# Nanobody design against a Halorhodospira UspA domain

The target is a UspA (universal stress protein A) domain protein from Halorhodospira. Its binding site spans helices and loops and mixes hydrophobic, polar and charged side chains.

Target sequence: MSSIVVGMDGSTGAQRALNWAVNEAALRRCPVRAIYVIDRRYLDSDLGVLVAPAASELEAEARAILDRAVGAIGEVPEGVDLRKEVVHAERHGIVGTLLDQAGQDAELFVVGSRGHGGFAGLLLGSVSHQVLQHASCPVVVVPHGREG

Starting nanobody: QVQLQESGGGLVQAGGSLRLSCAASGGTFNILVMGWFRQAPGKEREFVAASFTYLPKTYYADSVRGRFTISRDNAKNTVYLEMNSLKPEDTAVYYCAALALVFGDDGSDTWKVFWGQGTQVTVSS

Here is the predicted structure of the unmutated complex.
């Protein structure tokens, strides 16, 4: 069964995307996969290795982010199969890993919008923007709302 | 691309103080850590201090602990290094560094360290 895939990073944009995806899943009668990607590649840098947490701390933080996001959903429609998943990005990067999880067969890939344009006017490098450019399945962008 | 601009270097007598600043621009929302490295003539670049962008965690090399203080102003994307009790051994070019996530045209992403051009600190005896 095709699933709705949502990339989670702890942001309010990701939370809005998750809330939307849960309601849409009830209509489509498909599962929701809330996916957090752990990225350890920064440890290969002069600066990152100096500040690295233990591997167990990274997994605990990922789980906490997913738990908070699911807990913050208002009313969840009955029967919605909401799955929390932690995956590791080794050589694929964060976006590549999310795209691999969705593949060509996901029902939808749901993302928050970029942040609003108030900061610098252009948000290059946004994970959501990269998903929109490279996904092989339908993508839904959930807007942030007015000046929020 | 992240760009870093240092300021505040100069000549000071031993025992004196300087404050370095490093302002970041260009894609700054992807910066995880900012910090300082230094390089004296004929020596390898060495770590001085670092600060997380979103956590109150700081790190110092043993050689500067207790004398240097790193701080940040996230509204300005700026990190500061207060240098006190300066010694001739502190003479070096000080480089600002930032660790940031960078996206490629093909959807790839990678962590990269960006460097400033450096600011000279000279401590005379």
């Amino acid at each position: 069964m095709s699933s709705i895939v949502v990339g989670m990073d702890g942001s309010t944009g990701a939370q809005r995307a998750l809330n939307w995806a849960v309601n849409e899943a009830a209509l489509r009668r498909c599962p929701v996969r809330a996916i957090y990607v752990i990225d350890r590649r920064y440890l290969d840098s002069d600066l990152g290795v100096l500040v690295a947490p233990a591997a167990s701390e990274l997994e605990a933080e990922a789980r906490a982010i997913l738990d908070r996001a699911v807990g913050a959903i208002g009313e969840v429609p009955e029967g919605v199969d909401l799955r929390k998943e932690v995956v590791h990005a080794e050589r694929h990067g964060i976006v590549g890993t999310l795209l691999d999880q969705a593949g060509q067969d996901a029902e939808l890939f749901v993302v928050g919008s970029r942040g609003h344009g108030g900061f610098a006017g252009l948000l290059l490098g946004s994970v959501s923007h990269q998903v929109l450019q490279h996904a092989s399945c339908p993508v839904v962008v959930v807007p942030h709302g007015r000046e929020g | 691309q992240v760009q870093l601009q240092e300021s505040g270097g100069g000549l000071v007598q031993a025992g004196g103080s300087l404050r370095l600043s490093c302002a970041a621009s260009g894609g700054t929302f992807n910066i995880l850590v900012m910090g300082w490295f230094r390089q004296a003539p004929g020596k390898e670049r060495e770590f001085v201090a670092a600060s997380f962008t979103y956590l109150p965690k700081t790190y110092y090399a043993d050689s500067v602990r207790g004398r240097f203080t790193i701080s940040r102003d996230n509204a300005k994307n700026t990190v500061y290094l207060e240098m006190n009790s300066l010694k001739p051994e502190d003479t070096a070019v000080y480089y600002c560094a930032a660790l940031a996530l960078v996206f490629g045209d093909d959807g790839s992403d990678t962590w990269k360290v960006f460097w400033g051009q450096g600011t000279q600190v000279t401590v005379s005896s």

Every structure and outcome here comes from computation, with no assay behind it. Numbering is sequential along each chain and follows no antibody scheme. Mutated residues belong to the binder, and the residues they touch belong to the target. Each design is built on and compared with the baseline, the best design so far.

## 1. L32I+F103V+V113I

In CDR1, Leu32 grazes Tyr42. In CDR3, Phe103 rests against Val95, Ser126, Val127 and Gln130, while Val113 brushes Ser45 and Leu47. For this variant, predicted affinity stays about level, so the baseline stands. The pose shifts and both isoleucines pack more closely, but Val103 loses Val127, so gains and losses may cancel.

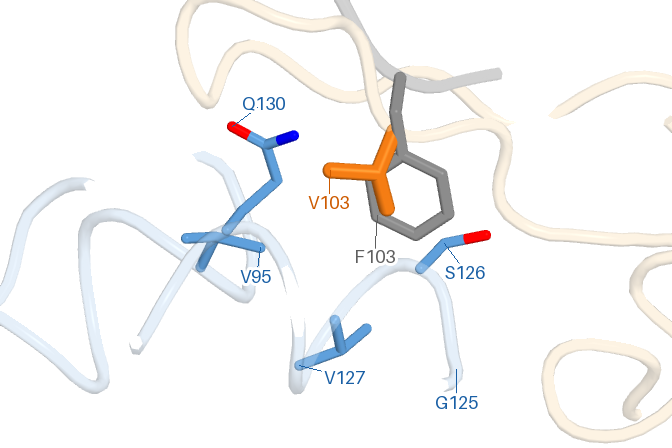
F103V beside target Val95, Ser126, Val127 and Gln130, with the old side chain gray, the new one orange and target residues blue. Only one of the repeated predictions is pictured each time, with dashes for its possible hydrogen bonds; the text counts only contacts that most of the models share.

## 2. T28D+F103L

Thr28 in CDR1 skims Phe119, and Phe103 has the same partners as before. The model suggests that T28D+F103L leaves affinity roughly where it was, and neither mutation is kept. Asp28 hydrogen-bonds to the Ser126 backbone, while Leu103 retains its neighbors except Val95. The aromatic ring appears dispensable.

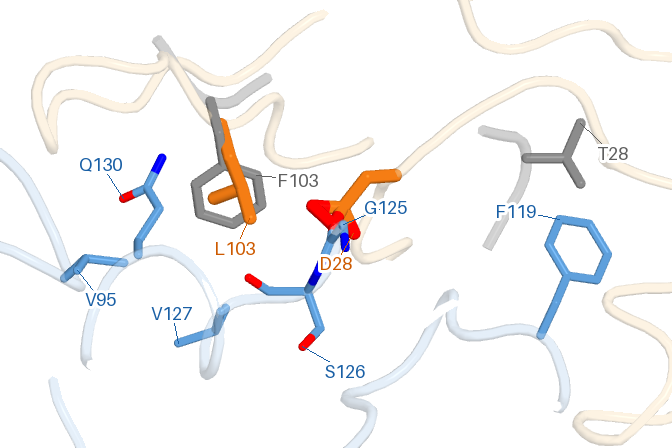
T28D+F103L with target Val95, Phe119, Ser126, Val127 and Gln130.

## 3. V102G+F103P

Val102 has no stable partner, but sits next to Phe103 and its patch around Val127. The prediction is that V102G+F103P weakens binding, and it is dropped. No reliable pose emerges. Flexible glycine beside rigid proline may disturb CDR3, though that is only an inference.

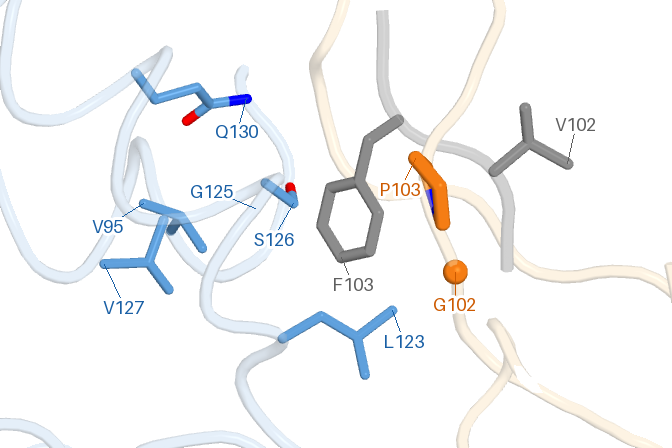
V102G+F103P near target Val95, Ser126, Val127 and Gln130.

## 4. F52L+G104K

Phe52 in CDR2 leans on Val51, and Gly104 in CDR3 just reaches Gln130. F52L+G104K pushes predicted binding upward and becomes the baseline. Leu52 still meets Val51 and Lys104 still only grazes Gln130, so the contacts do not explain the gain.

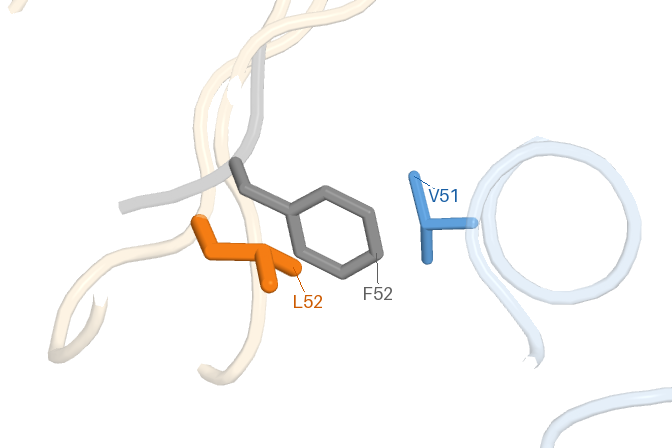
F52L beside target Val51.

## 5. Y54D+V113D

Tyr54 in CDR2 lightly touches His116, as Val113 does Ser45 and Leu47. The Y54D+V113D variant is predicted to bind better, and both mutations carry forward.

Asp54 has no steady partner. Asp113 hydrogen-bonds to Ser45 and the Asp46 backbone, despite Asp46's like charge. Binder Phe37, Ala97 and Leu99 gain packing nearby, although binder Asp109 loses its salt bridge to target Arg41. A carboxylate plausibly suits this polar loop better than valine, but the mutations are not tested apart.

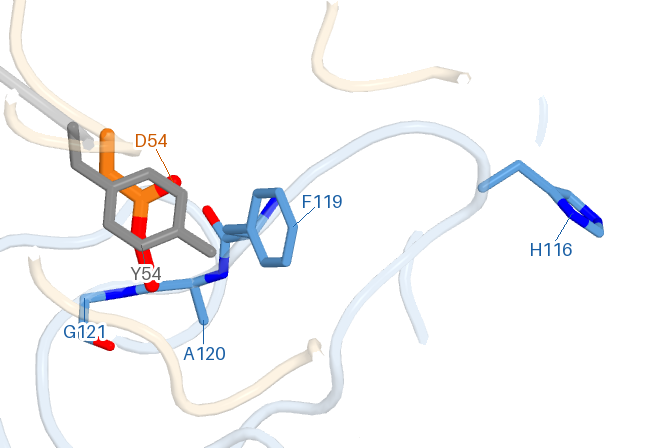
Y54D near target His116 and Phe119.

## 6. F29D

In this baseline, CDR1's Phe29 lies against Arg114, Gly125 and Ser126, with a backbone hydrogen bond to Arg114. For F29D, computed affinity holds about level, and the baseline is unchanged. Asp29 forms a salt bridge with Arg114, which perhaps only repays the contacts it gives up.

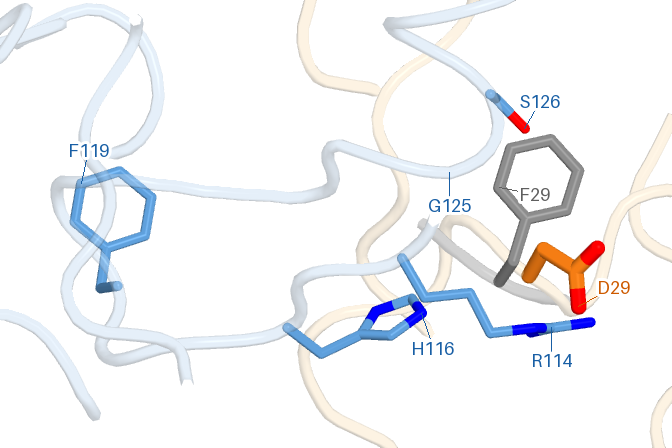
F29D with target Arg114, Gly125 and Ser126.

## 7. D54R+L99V+F103N

Asp54 lacks a stable contact, CDR3's Leu99 covers Ser45 and Leu47, and Phe103 meets Val95, Ser126 and Gln130. The model puts this variant's affinity far lower, so it is discarded.

The binder repositions, with Arg54 skimming Glu61 and Gly118. Val99 keeps only Leu47, and Asn103 trades its packing for a hydrogen bond to the Gly121 backbone. Shrinking one hydrophobic side chain while making another polar is a plausible cause.

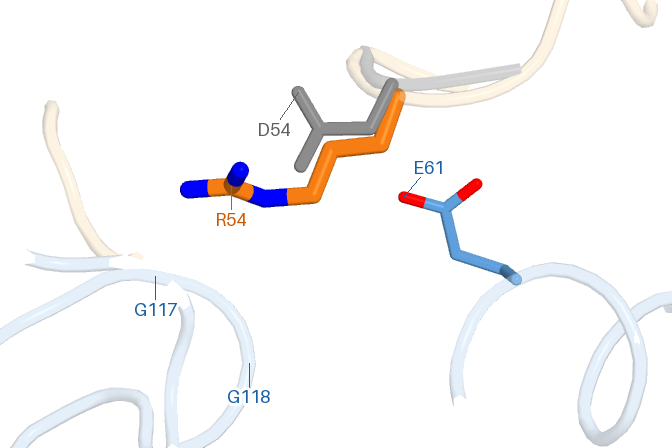
D54R near target Glu61 and Gly118, with the old binder laid onto the new pose.

## 8. F103L

Phe103 again starts against Val95, Ser126 and Gln130. F103L is expected to strengthen binding and joins the baseline. Leu103 packs against Val127 and Gln130, and binder Tyr59 gains a hydrogen bond to the target's Val51 backbone. Leucine may fit this patch better than the ring. Here it acts alone, whereas neutral design 2 paired it with T28D on an earlier baseline.

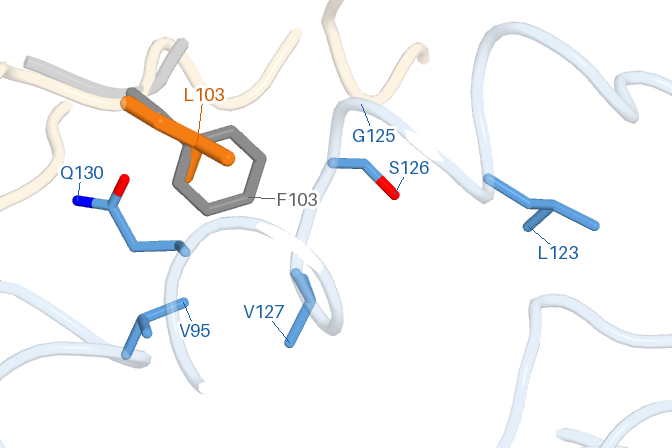
F103L among target Val95, Ser126, Val127 and Gln130.

## 9. G35N+L52F+L103E

Gly35 in CDR1 grazes Leu47, Leu52 contacts Val51, and Leu103 sits on Val127 and Gln130. These mutations push modelled binding downward and are not kept.

In a shifted pose, Asn35 brushes Leu47 and Val51, Phe52 adds Ala54, and Glu103 only skims Leu123, Gly125, Ser126 and His129. Binder Val33, Phe37 and Phe47 lose contacts with target Leu47, Asp46 and Leu50, respectively. A charge at 103 or crowding at 35 could be responsible.

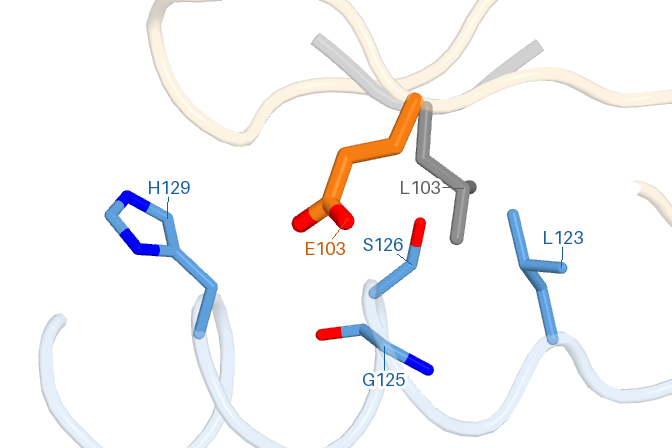
L103E near target Leu123, Gly125, Ser126 and His129, with the old binder superimposed on the new pose.

## 10. T53K+L103I+S108L

Thr53 in CDR2 just reaches Arg114, and Leu103 contacts Val127 and Gln130. Ser108 in CDR3 lies against His92 and hydrogen-bonds to Gln130 through its backbone. This variant is predicted to bind far worse, and the baseline remains.

Lys53 finds no stable partner, Ile103 exchanges Val127 for Ser126, and Leu108 loses the Gln130 bond. Binder Asp109 regains its Arg41 salt bridge but loses its backbone bond to target His92 and its packing on Val95. Disturbing this part of CDR3 may cost more than the bridge returns.

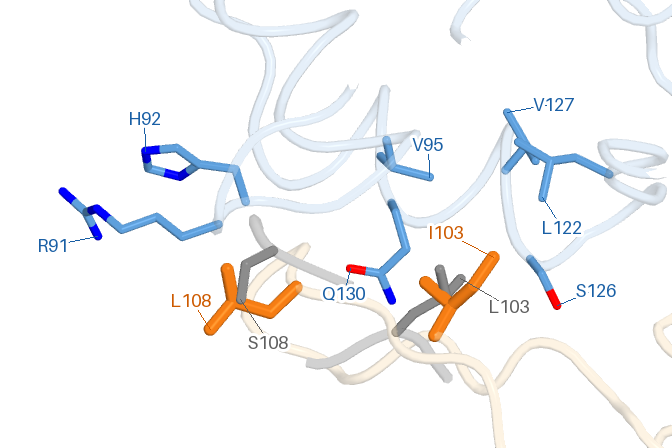
L103I+S108L with target His92, Ser126, Val127 and Gln130.

## 11. T28N+Y59M+G107M

Thr28 has no steady contact, while CDR2's Tyr59 packs against Val51 and bonds to its backbone. Gly107 in CDR3 skims Val95, Gly96, Leu99, Gln130 and His134. Predicted affinity falls steeply, so the variant is set aside.

Asn28 stays unengaged, and Met59 touches Leu50 and Val51 but cannot replace the hydroxyl's hydrogen bond. Met107 presses on Val95, Gln130 and His134. The pose moves, and binder Asp105 and Asp109 lose backbone bonds to target His134 and His92, respectively. Glycine's spot may be too tight for methionine.

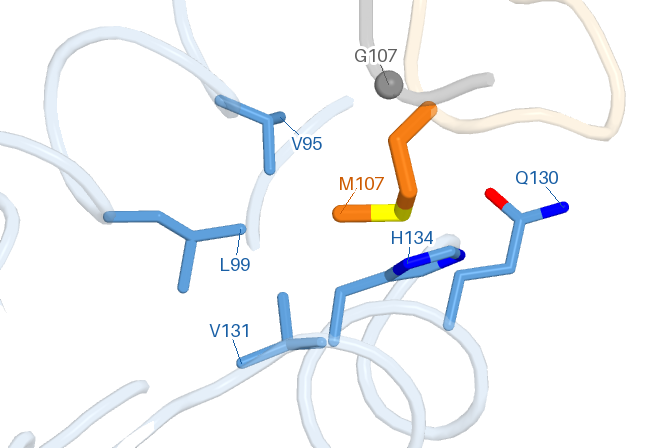
G107M against target Val95, Gln130 and His134, with the old binder laid onto the new pose.

## 12. G35H+L101S

Gly35 brushes Leu47, and CDR3's Leu101 brushes Val95. The model suggests that G35H+L101S leaves affinity much lower, and neither is retained.

Ser101 has no lasting contact. His35 packs against Leu47 and bonds to its backbone, but the pose shifts and binder Val33, Phe37 and Leu99 lose contacts along target residues 45–47. The echo of design 9 suggests that a side chain at 35 displaces its neighbors.

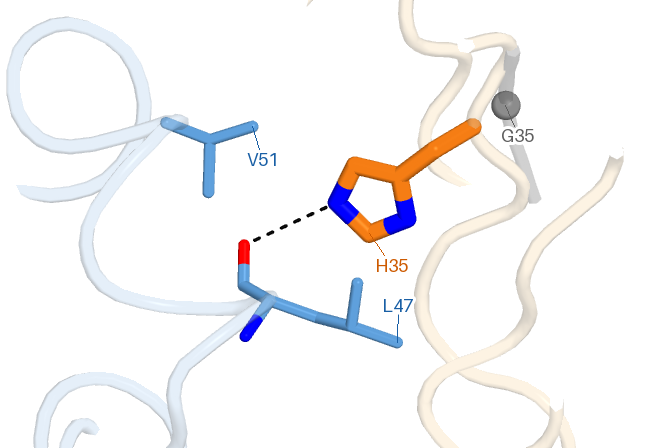
G35H beside target Leu47 and Val51, with the old binder superimposed on the new pose.

## 13. L52P+S108R

Leu52 rests on Val51, and Ser108 engages His92 and Gln130. The expectation is that L52P+S108R weakens binding, so the baseline holds. Arg108 preserves serine's contacts, but Pro52 leaves Val51 and binder Tyr59 loses its hydrogen bond there. That loss may matter, though either mutation could cause it.

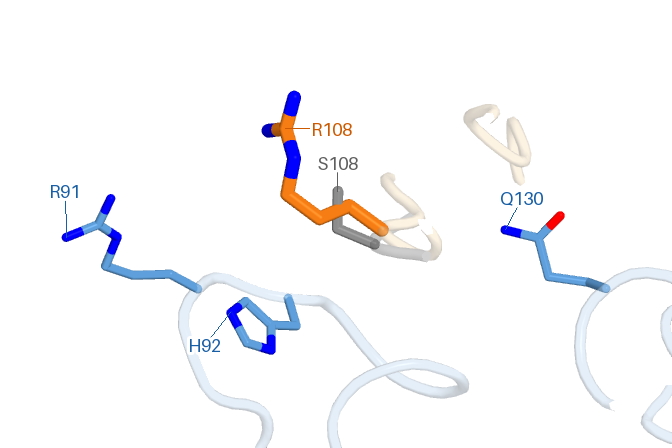
S108R with target His92 and Gln130.

## 14. F29D+L32H+L52P

Phe29 now only grazes Ser126, Leu32 has no steady partner, and Leu52 contacts Val51. Together these mutations push computed binding upward and form the new baseline.

Asp29 lies against Arg114, His32 brushes Tyr42, and Pro52 keeps Val51, so proline can be accommodated here. Binder Leu99 gains packing on target Tyr42. Binder Trp111 swaps its hydrogen bond to target Asp39 for packing and loses Arg41. The gain cannot be assigned to one mutation.

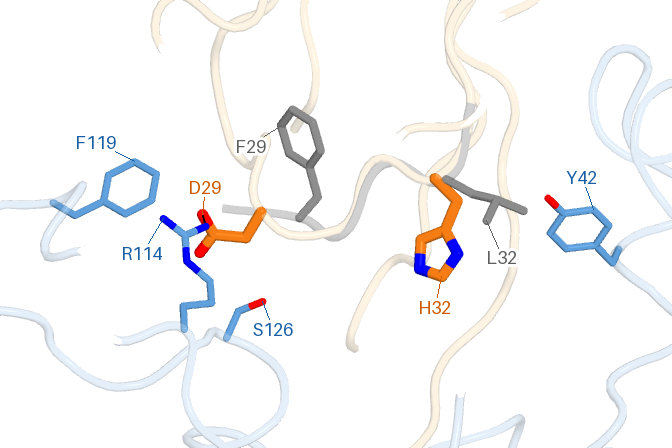
F29D+L32H near target Tyr42, Arg114 and Ser126, with the old binder laid onto the new pose.

## 15. D109A

Asp109 in CDR3 nestles against Gly93, Ile94 and Val95, close to the like-charged Asp39. Its side chain hydrogen-bonds to the backbone of Ile94, Val95 and Gly96, and its own backbone bonds to Arg41 and His92. The D109A variant is predicted to bind far worse and is not kept.

Only the Arg41 bond survives. The pose shifts, and binder Asp105 and Gly107 lose their bonds to target His134. The carboxylate probably caps the helix starting at target Ile94, accepting hydrogen bonds from exposed backbone amides as alanine cannot.

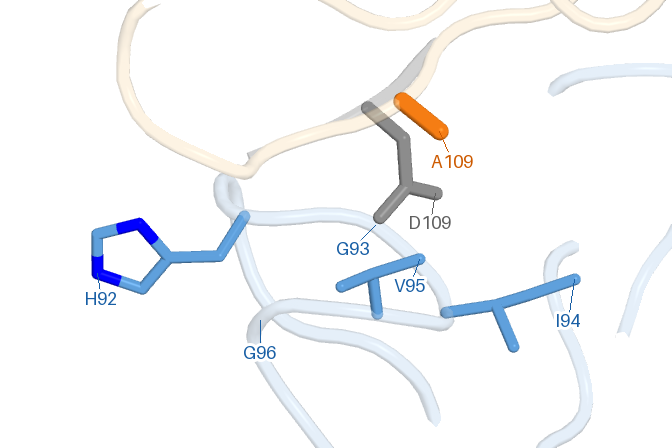
D109A beside target His92, Gly93, Ile94, Val95 and Gly96.

## The resulting design

Design 14 is the best overall, carrying F29D+L32H+F52P+Y54D+F103L+G104K+V113D. It has a confidently modelled interface and is predicted to bind far better than the starting nanobody.

Final sequence: QVQLQESGGGLVQAGGSLRLSCAASGGTDNIHVMGWFRQAPGKEREFVAASPTDLPKTYYADSVRGRFTISRDNAKNTVYLEMNSLKPEDTAVYYCAALALVLKDDGSDTWKDFWGQGTQVTVSS

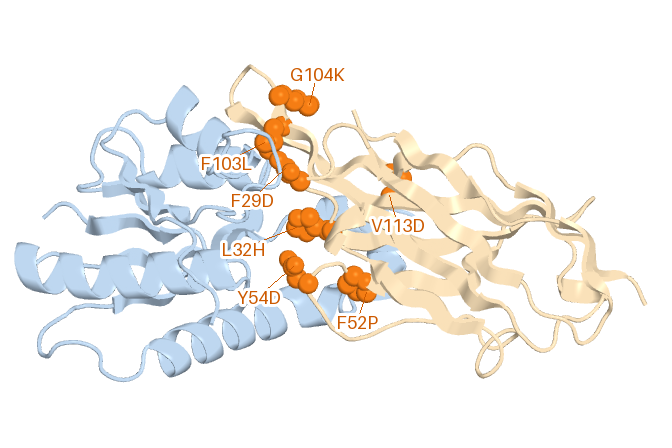
The final complex, with the target pale blue, the binder pale orange and side chains that differ from the start as orange spheres.

## What this target wants

The predictions favor a CDR3 anchored by Asp109 on the backbone of target residues 94–96. They also favor a hydrophobic side chain at binder position 103, preferably leucine, against target Val127 and Gln130. Single mutations support both choices.

Other preferences rest on contacts and combined mutations. Binder Val33, Phe37, Phe47, Tyr59 and Leu99 supply hydrophobic cover for target Leu47, Leu50 and Val51, while Leu99 and Trp111 meet target Tyr42. Binder Asp113 suits the polar loop at target Ser45, and the CDR3 backbone bonds to target Gln130 and His134.

The predictions discourage removing the carboxylate at 109 and, less certainly, enlarging binder Gly35, Gly107 or Ser108, or placing proline or a polar residue at 103. New contacts seem to be worth little when they displace the existing hydrophobic packing and backbone hydrogen bonds.